# Editing a nanobody against an antibiotic biosynthesis monooxygenase

The target was antibiotic biosynthesis monooxygenase from Stackebrandtia albiflava.

Target sequence: MSVVTITRFHSDAASEELVARHTALVEATRAVNPGLASTWLGRASDDAWVGVWRWEDAAALDAARRNPPAEAPAVFGLATTTPTVEEVTITDLR

Starting nanobody, numbered sequentially along the chain: QVQLQESGGGLVQAGGSLRLSCAASGNLSSLKLVGWYRQAPGKEREFVAAIWSSGGAFYADSVKGRFTISRDNAKNTVYLQMNSLKPEDTAVYYCASDGDDYWGQGTQVTVSS

The two are predicted to dock like this:
Amino acid sequence: MSVVTITRFHSDAASEELVARHTALVEATRAVNPGLASTWLGRASDDAWVGVWRWEDAAALDAARRNPPAEAPAVFGLATTTPTVEEVTITDLR
Amino acid sequence: QVQLQESGGGLVQAGGSLRLSCAASGNLSSLKLVGWYRQAPGKEREFVAAIWSSGGAFYADSVKGRFTISRDNAKNTVYLQMNSLKPEDTAVYYCASDGDDYWGQGTQVTVSS
Repeated sequence: MSVVTITRFHSDAASEELVARHTALVEATRAVNPGLASTWLGRASDDAWVGVWRWEDAAALDAARRNPPAEAPAVFGLATTTPTVEEVTITDLR
Repeated sequence: QVQLQESGGGLVQAGGSLRLSCAASGNLSSLKLVGWYRQAPGKEREFVAAIWSSGGAFYADSVKGRFTISRDNAKNTVYLQMNSLKPEDTAVYYCASDGDDYWGQGTQVTVSS
């Protein structure tokens, strides 16, 4: 079953910088974790952001977390609040 | 609701070591990601290190190779081992999980040259 991670945080960084660092993190993660299917990065409000990453299964997510890429700190360093992380198992996909 | 409390700060000479503790009031294993942050006077808070519940850790470039984050679920504690300390590491250190805007009091680390 697919798993989605939802990461919520605040940031004062320029949108272009956050997008660039998120893109680098996604590319680095996918390069060694083919189970990372799709990702979204969006704004909930002026400084509130949501990252949504879909994994093919929980094993793919677990593998990525055991060996985080070097690009992760650059994204986390732009957050002004500690990110929340929610995991959702997808039971119905249309 | 799991509360986190920092301790272990102090005054140390450059090149020295300290170990910070982040004690959880409840079950540490229920927290997916625990991180350390720091704030020096007049500067913005910056990311230092984080560890997933699965054990994978990552570090800011400024501390990589000198600091090690670890977790001990039996003691409900996350540690930050800080080696080869430099004056620029002087800051209040905070541990945090889940994106609540509330920061604790932190623990002061002062590195003298």

All structures and binding effects described here were computed, not measured.

## Mutant 1: W52F

W52F, in CDR2, was predicted to bind far worse than the starting nanobody, which remained the reference. The tryptophan had rested against target R65 and V85, whereas the mutant could not be placed reliably. The smaller ring may have been unable to span those residues.

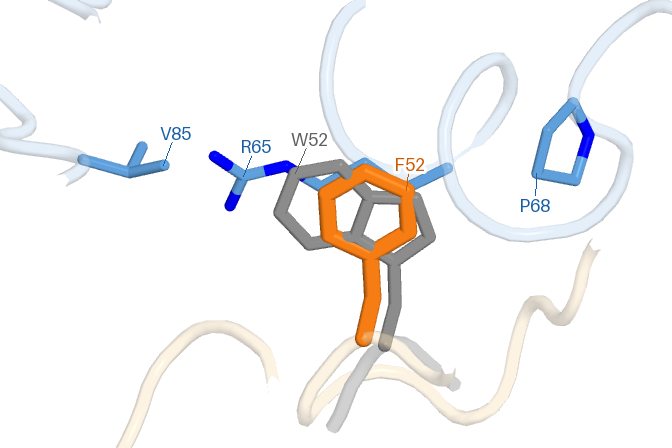
W52F beside target R65, P68 and V85, with the old side chain gray, the new one orange and target residues blue. Only one of the repeated predictions is pictured each time, with dashes for its possible hydrogen bonds; only those that persist from model to model count as bonds in the text.

## Mutant 2: Y59E

The CDR2 edit Y59E was expected to help, and the mutant became the reference. Tyrosine and glutamate both only grazed target P73, but the binder's framework residue F47 gained packing against target G77. A smaller, more polar side chain may have suited this peripheral position.

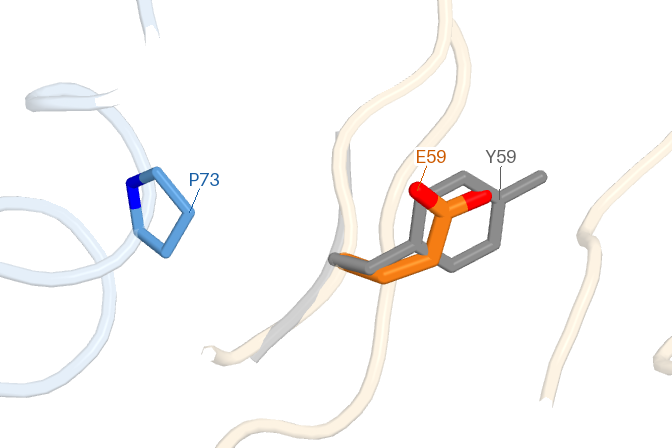
Y59E next to target P73.

## Mutant 3: L33R

L33R, in CDR1, brought a large predicted loss and was dropped. Leucine had packed against target F76, and with arginine no dependable binding arrangement emerged. A long, charged side chain probably fitted this hydrophobic contact poorly.

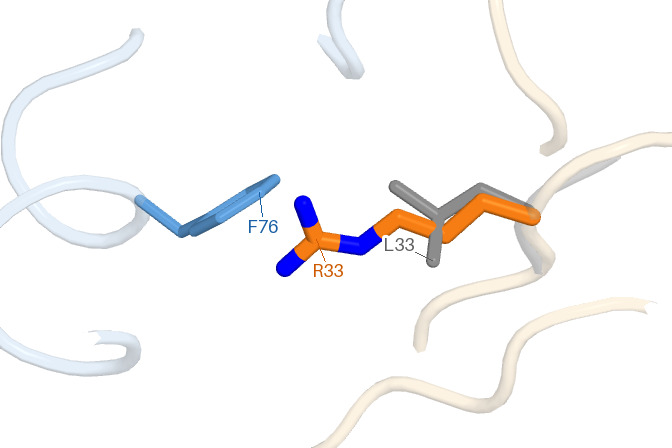
L33R near target F76, with the mutant overlaid on the earlier design's pose.

## Mutant 4: W52F

With Y59E in place, W52F was again expected to be a much weaker binder and was discarded. Phenylalanine kept the contact with target R65 but touched P68 instead of V85. Binder G99 also lost its backbone hydrogen bond with target P83, suggesting that the larger ring helped seat other parts of the interface.

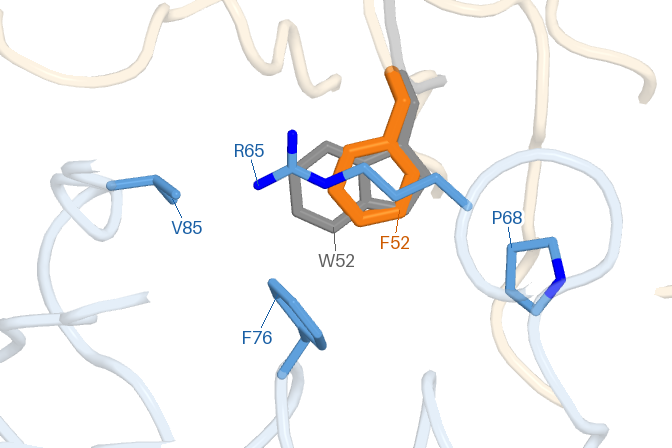
W52F among target R65, P68, F76 and V85.

## Mutant 5: G56N

G56N was predicted to destabilize the complex severely, so the reference stood. This CDR2 glycine had lightly touched target R65, R66 and P68, while the mutant's position on the target was uncertain. The loop may have needed glycine's small size or its freedom to adopt unusual backbone angles.

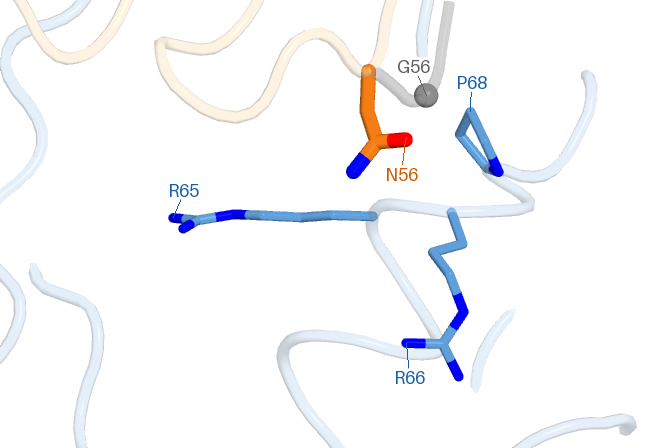
G56N alongside target R65, R66 and P68.

## Mutant 6: G99M

G99M, in CDR3, left predicted binding about the same and was not adopted. Glycine's backbone hydrogen bond with target P83 disappeared, and methionine found no lasting partner. Binder A96 gained packing against target T82, which may have offset the loss.

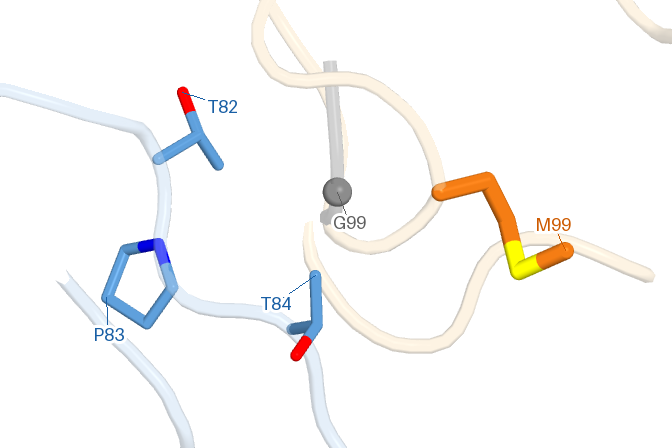
G99M by target T82, P83 and T84.

## Mutant 7: S54A

S54A was predicted to stabilize the complex and joined Y59E in the reference. The CDR2 serine had only brushed target R65 and R66, whereas alanine packed against R65 and hydrogen-bonded to R66 through its backbone. Binder D100 also gained a backbone hydrogen bond to target T82. Removing a hydroxyl, which is costly to bury without a partner, may have let the loop settle closer.

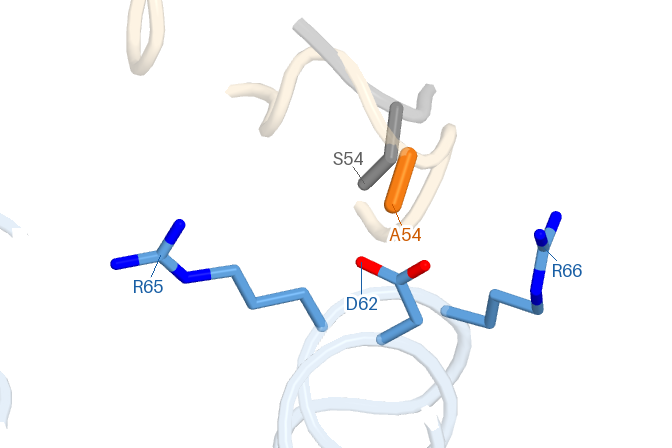
S54A with target D62, R65 and R66.

## Mutant 8: E59M

E59M was expected to hurt, and glutamate stayed. Both residues made only marginal contact with target P73, but binder D100 lost its backbone hydrogen bond to target T82. The local contacts did not explain the result, although it fitted a preference for polar side chains here.

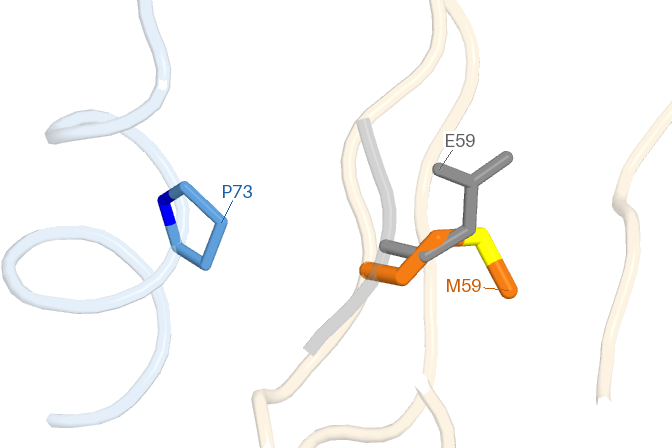
E59M close to target P73.

## Mutant 9: D98I

A large predicted loss followed the CDR3 edit D98I, which was rejected. Aspartate had lain against target V85, while isoleucine met T82 and P83 instead. Binder K32 gained a salt bridge with target E87, but binder K32 and W52 both lost their packing on target V85, and binder D100 lost its bond to target T82. The branched, hydrophobic side chain may have shifted the interface at a cost the salt bridge could not repay.

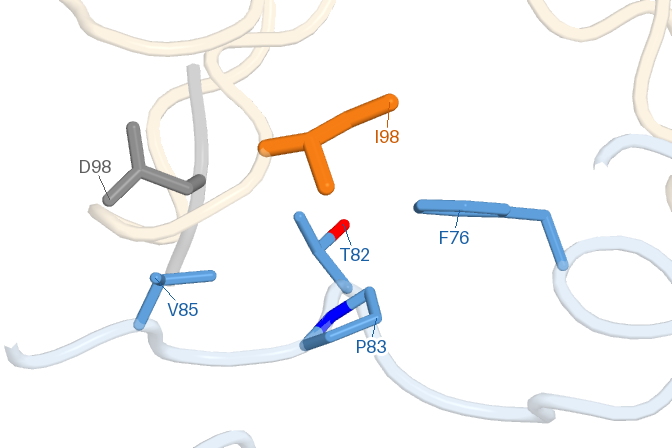
D98I amid target F76, T82, P83 and V85.

## Mutant 10: G99P

G99P was predicted to bind far worse and was set aside. Proline packed against target T84 in place of glycine's backbone hydrogen bond with target P83. Because methionine had given up that bond with little effect, proline's rigid backbone was the likelier cause.

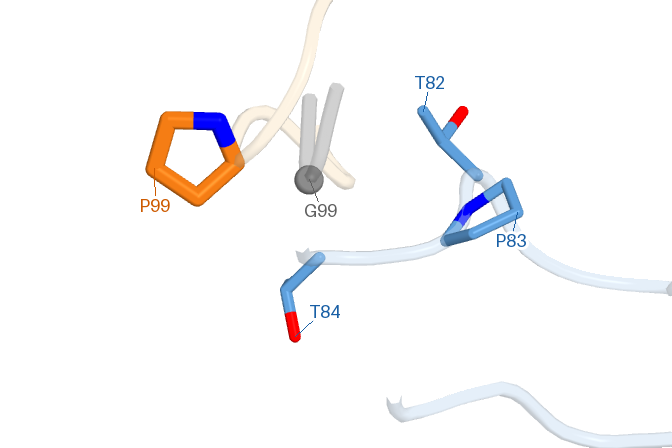
G99P beside target T82, P83 and T84.

## Mutant 11: G35L

G35L, in CDR1, gave a predicted gain and was carried forward with S54A and Y59E. Glycine had made no consistent contact, whereas leucine just reached target F76, T82 and P83. Binder A54 also gained packing against target R66. Leucine may have filled spare room, though its light contacts left the cause uncertain.

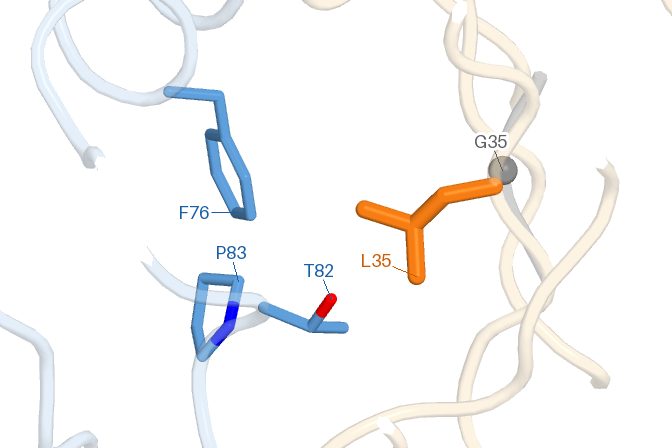
G35L near target F76, T82 and P83.

## Mutant 12: D98G

The D98G mutant was expected to be a weaker binder than the new reference and was not kept. Packing against target V85 gave way to glancing contacts with T82, P83 and T84. Binder R45 and G99 lost their hydrogen bonds to the target backbone at T80 and P83, respectively, and binder A54 lost its packing on target R66. Together with D98I, this suggested that aspartate's shape and polarity helped position CDR3.

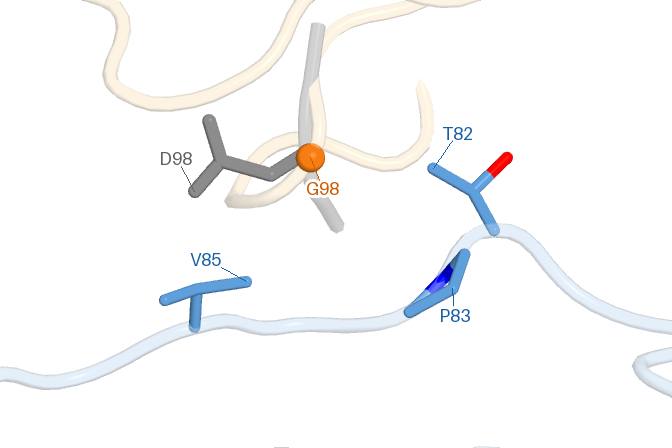
D98G with target T82, P83 and V85.

## Mutant 13: G55L

G55L was expected to hurt badly, leaving the reference unchanged. The CDR2 glycine had skimmed target R65 and R66, and the mutant yielded no trustworthy model of the complex. As at binder position 56, a side chain may have crowded or strained the turn.

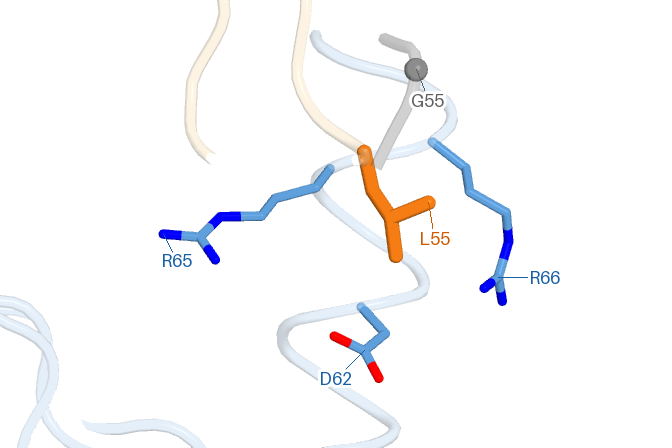
G55L next to target D62, R65 and R66.

## Mutant 14: E59S

E59S was predicted to make little difference, so glutamate was retained. Serine, like glutamate, made only faint contact with target P73. Since tyrosine and methionine had each fared worse than glutamate, this position seemed to favor a hydrophilic residue without requiring a charge.

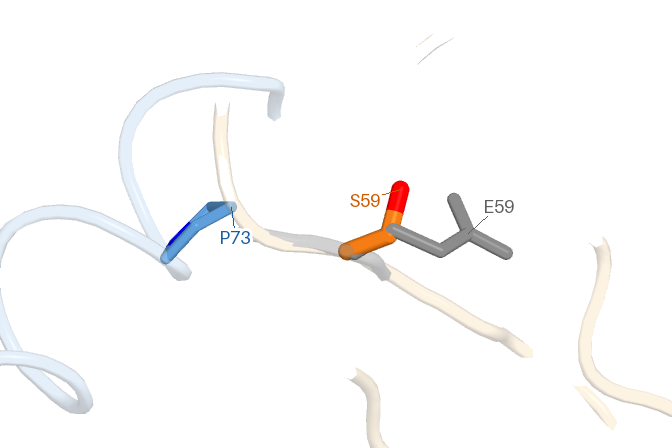
E59S alongside target P73.

## Mutant 15: F58Y

F58Y, in CDR2, was predicted to destabilize the complex and was dropped. Both rings packed against target P68, A72, P73 and F76, and binder L35 even gained packing on target F76. The contacts therefore did not account for the loss, though the added hydroxyl may have been unfavorable on this nonpolar patch.

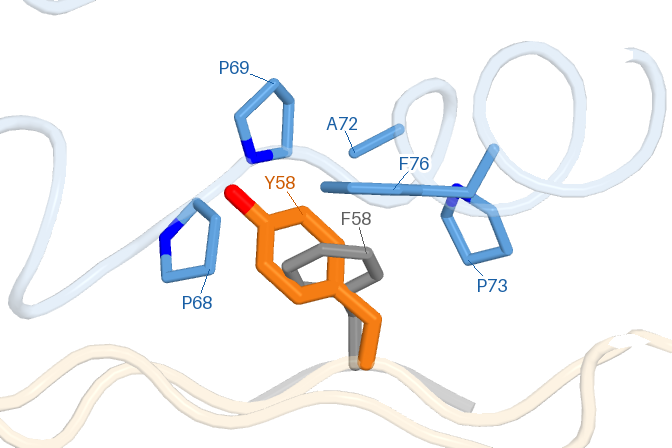
F58Y among target P68, P69, A72, P73 and F76.

## Mutant 16: W52F

On the reference carrying G35L, S54A and Y59E, W52F was predicted to bind worse, and tryptophan stayed. Phenylalanine again kept target R65 and exchanged V85 for P68, while binder D100 and D101 lost their hydrogen bonds to target T82. The penalty was smaller than before, but tryptophan's reach still appeared to matter.

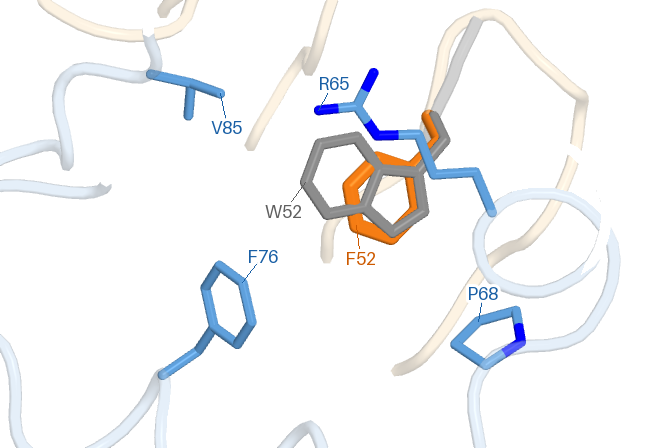
W52F with target R65, P68, F76 and V85.

## Mutant 17: D101S

The CDR3 edit D101S was expected to be roughly neutral and was not adopted. Aspartate had hydrogen-bonded to target T82, including its backbone, while serine made no persistent contact. Binder R45 and D100 also lost their bonds to target T80 and T82, respectively. These bonds may have added little, since water can satisfy exposed polar groups.

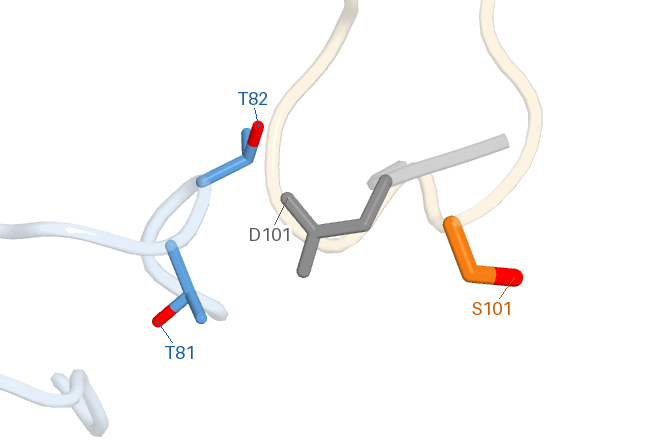
D101S by target T81 and T82.

## The final design: G35L, S54A and Y59E

The best design combined G35L, S54A and Y59E. It was predicted to bind far better than the starting nanobody, and its interface was modelled with confidence.

Final sequence: QVQLQESGGGLVQAGGSLRLSCAASGNLSSLKLVLWYRQAPGKEREFVAAIWSAGGAFEADSVKGRFTISRDNAKNTVYLQMNSLKPEDTAVYYCASDGDDYWGQGTQVTVSS

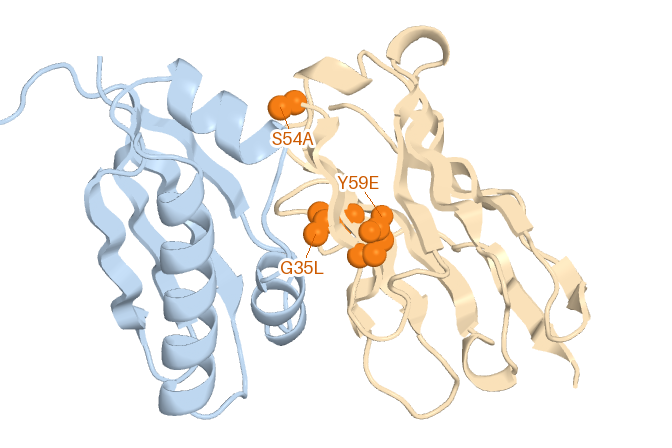
The whole final complex, with the target pale blue, the binder pale orange and the side chains changed by G35L, S54A and Y59E as orange spheres.

## What the predictions favored

The predictions favored hydrophobic packing around target P73 and F76, supplied by binder L33, F47 and F58, and a tryptophan at binder position 52 spanning target R65 and V85. Aspartate at binder position 98, also against target V85, fared better than isoleucine or glycine. Binder K32 packed on target V85 and E87, and binder Y37 on target T82, but neither was edited, nor was F47.

Around this core, the favored binder had alanine at 54 against target R65 and R66, leucine at 35 and a hydrophilic residue at 59. It kept glycines at 55 and 56, the latter making a backbone hydrogen bond with target R65. The hydrogen bonds from CDR3 to target T82 and P83 appeared more dispensable.

The binder edits that the predictions argued against were a smaller ring at 52, arginine at 33, a hydroxyl on the ring at 58, larger residues at 55 or 56, bulky and less polar residues at 59, and proline at 99.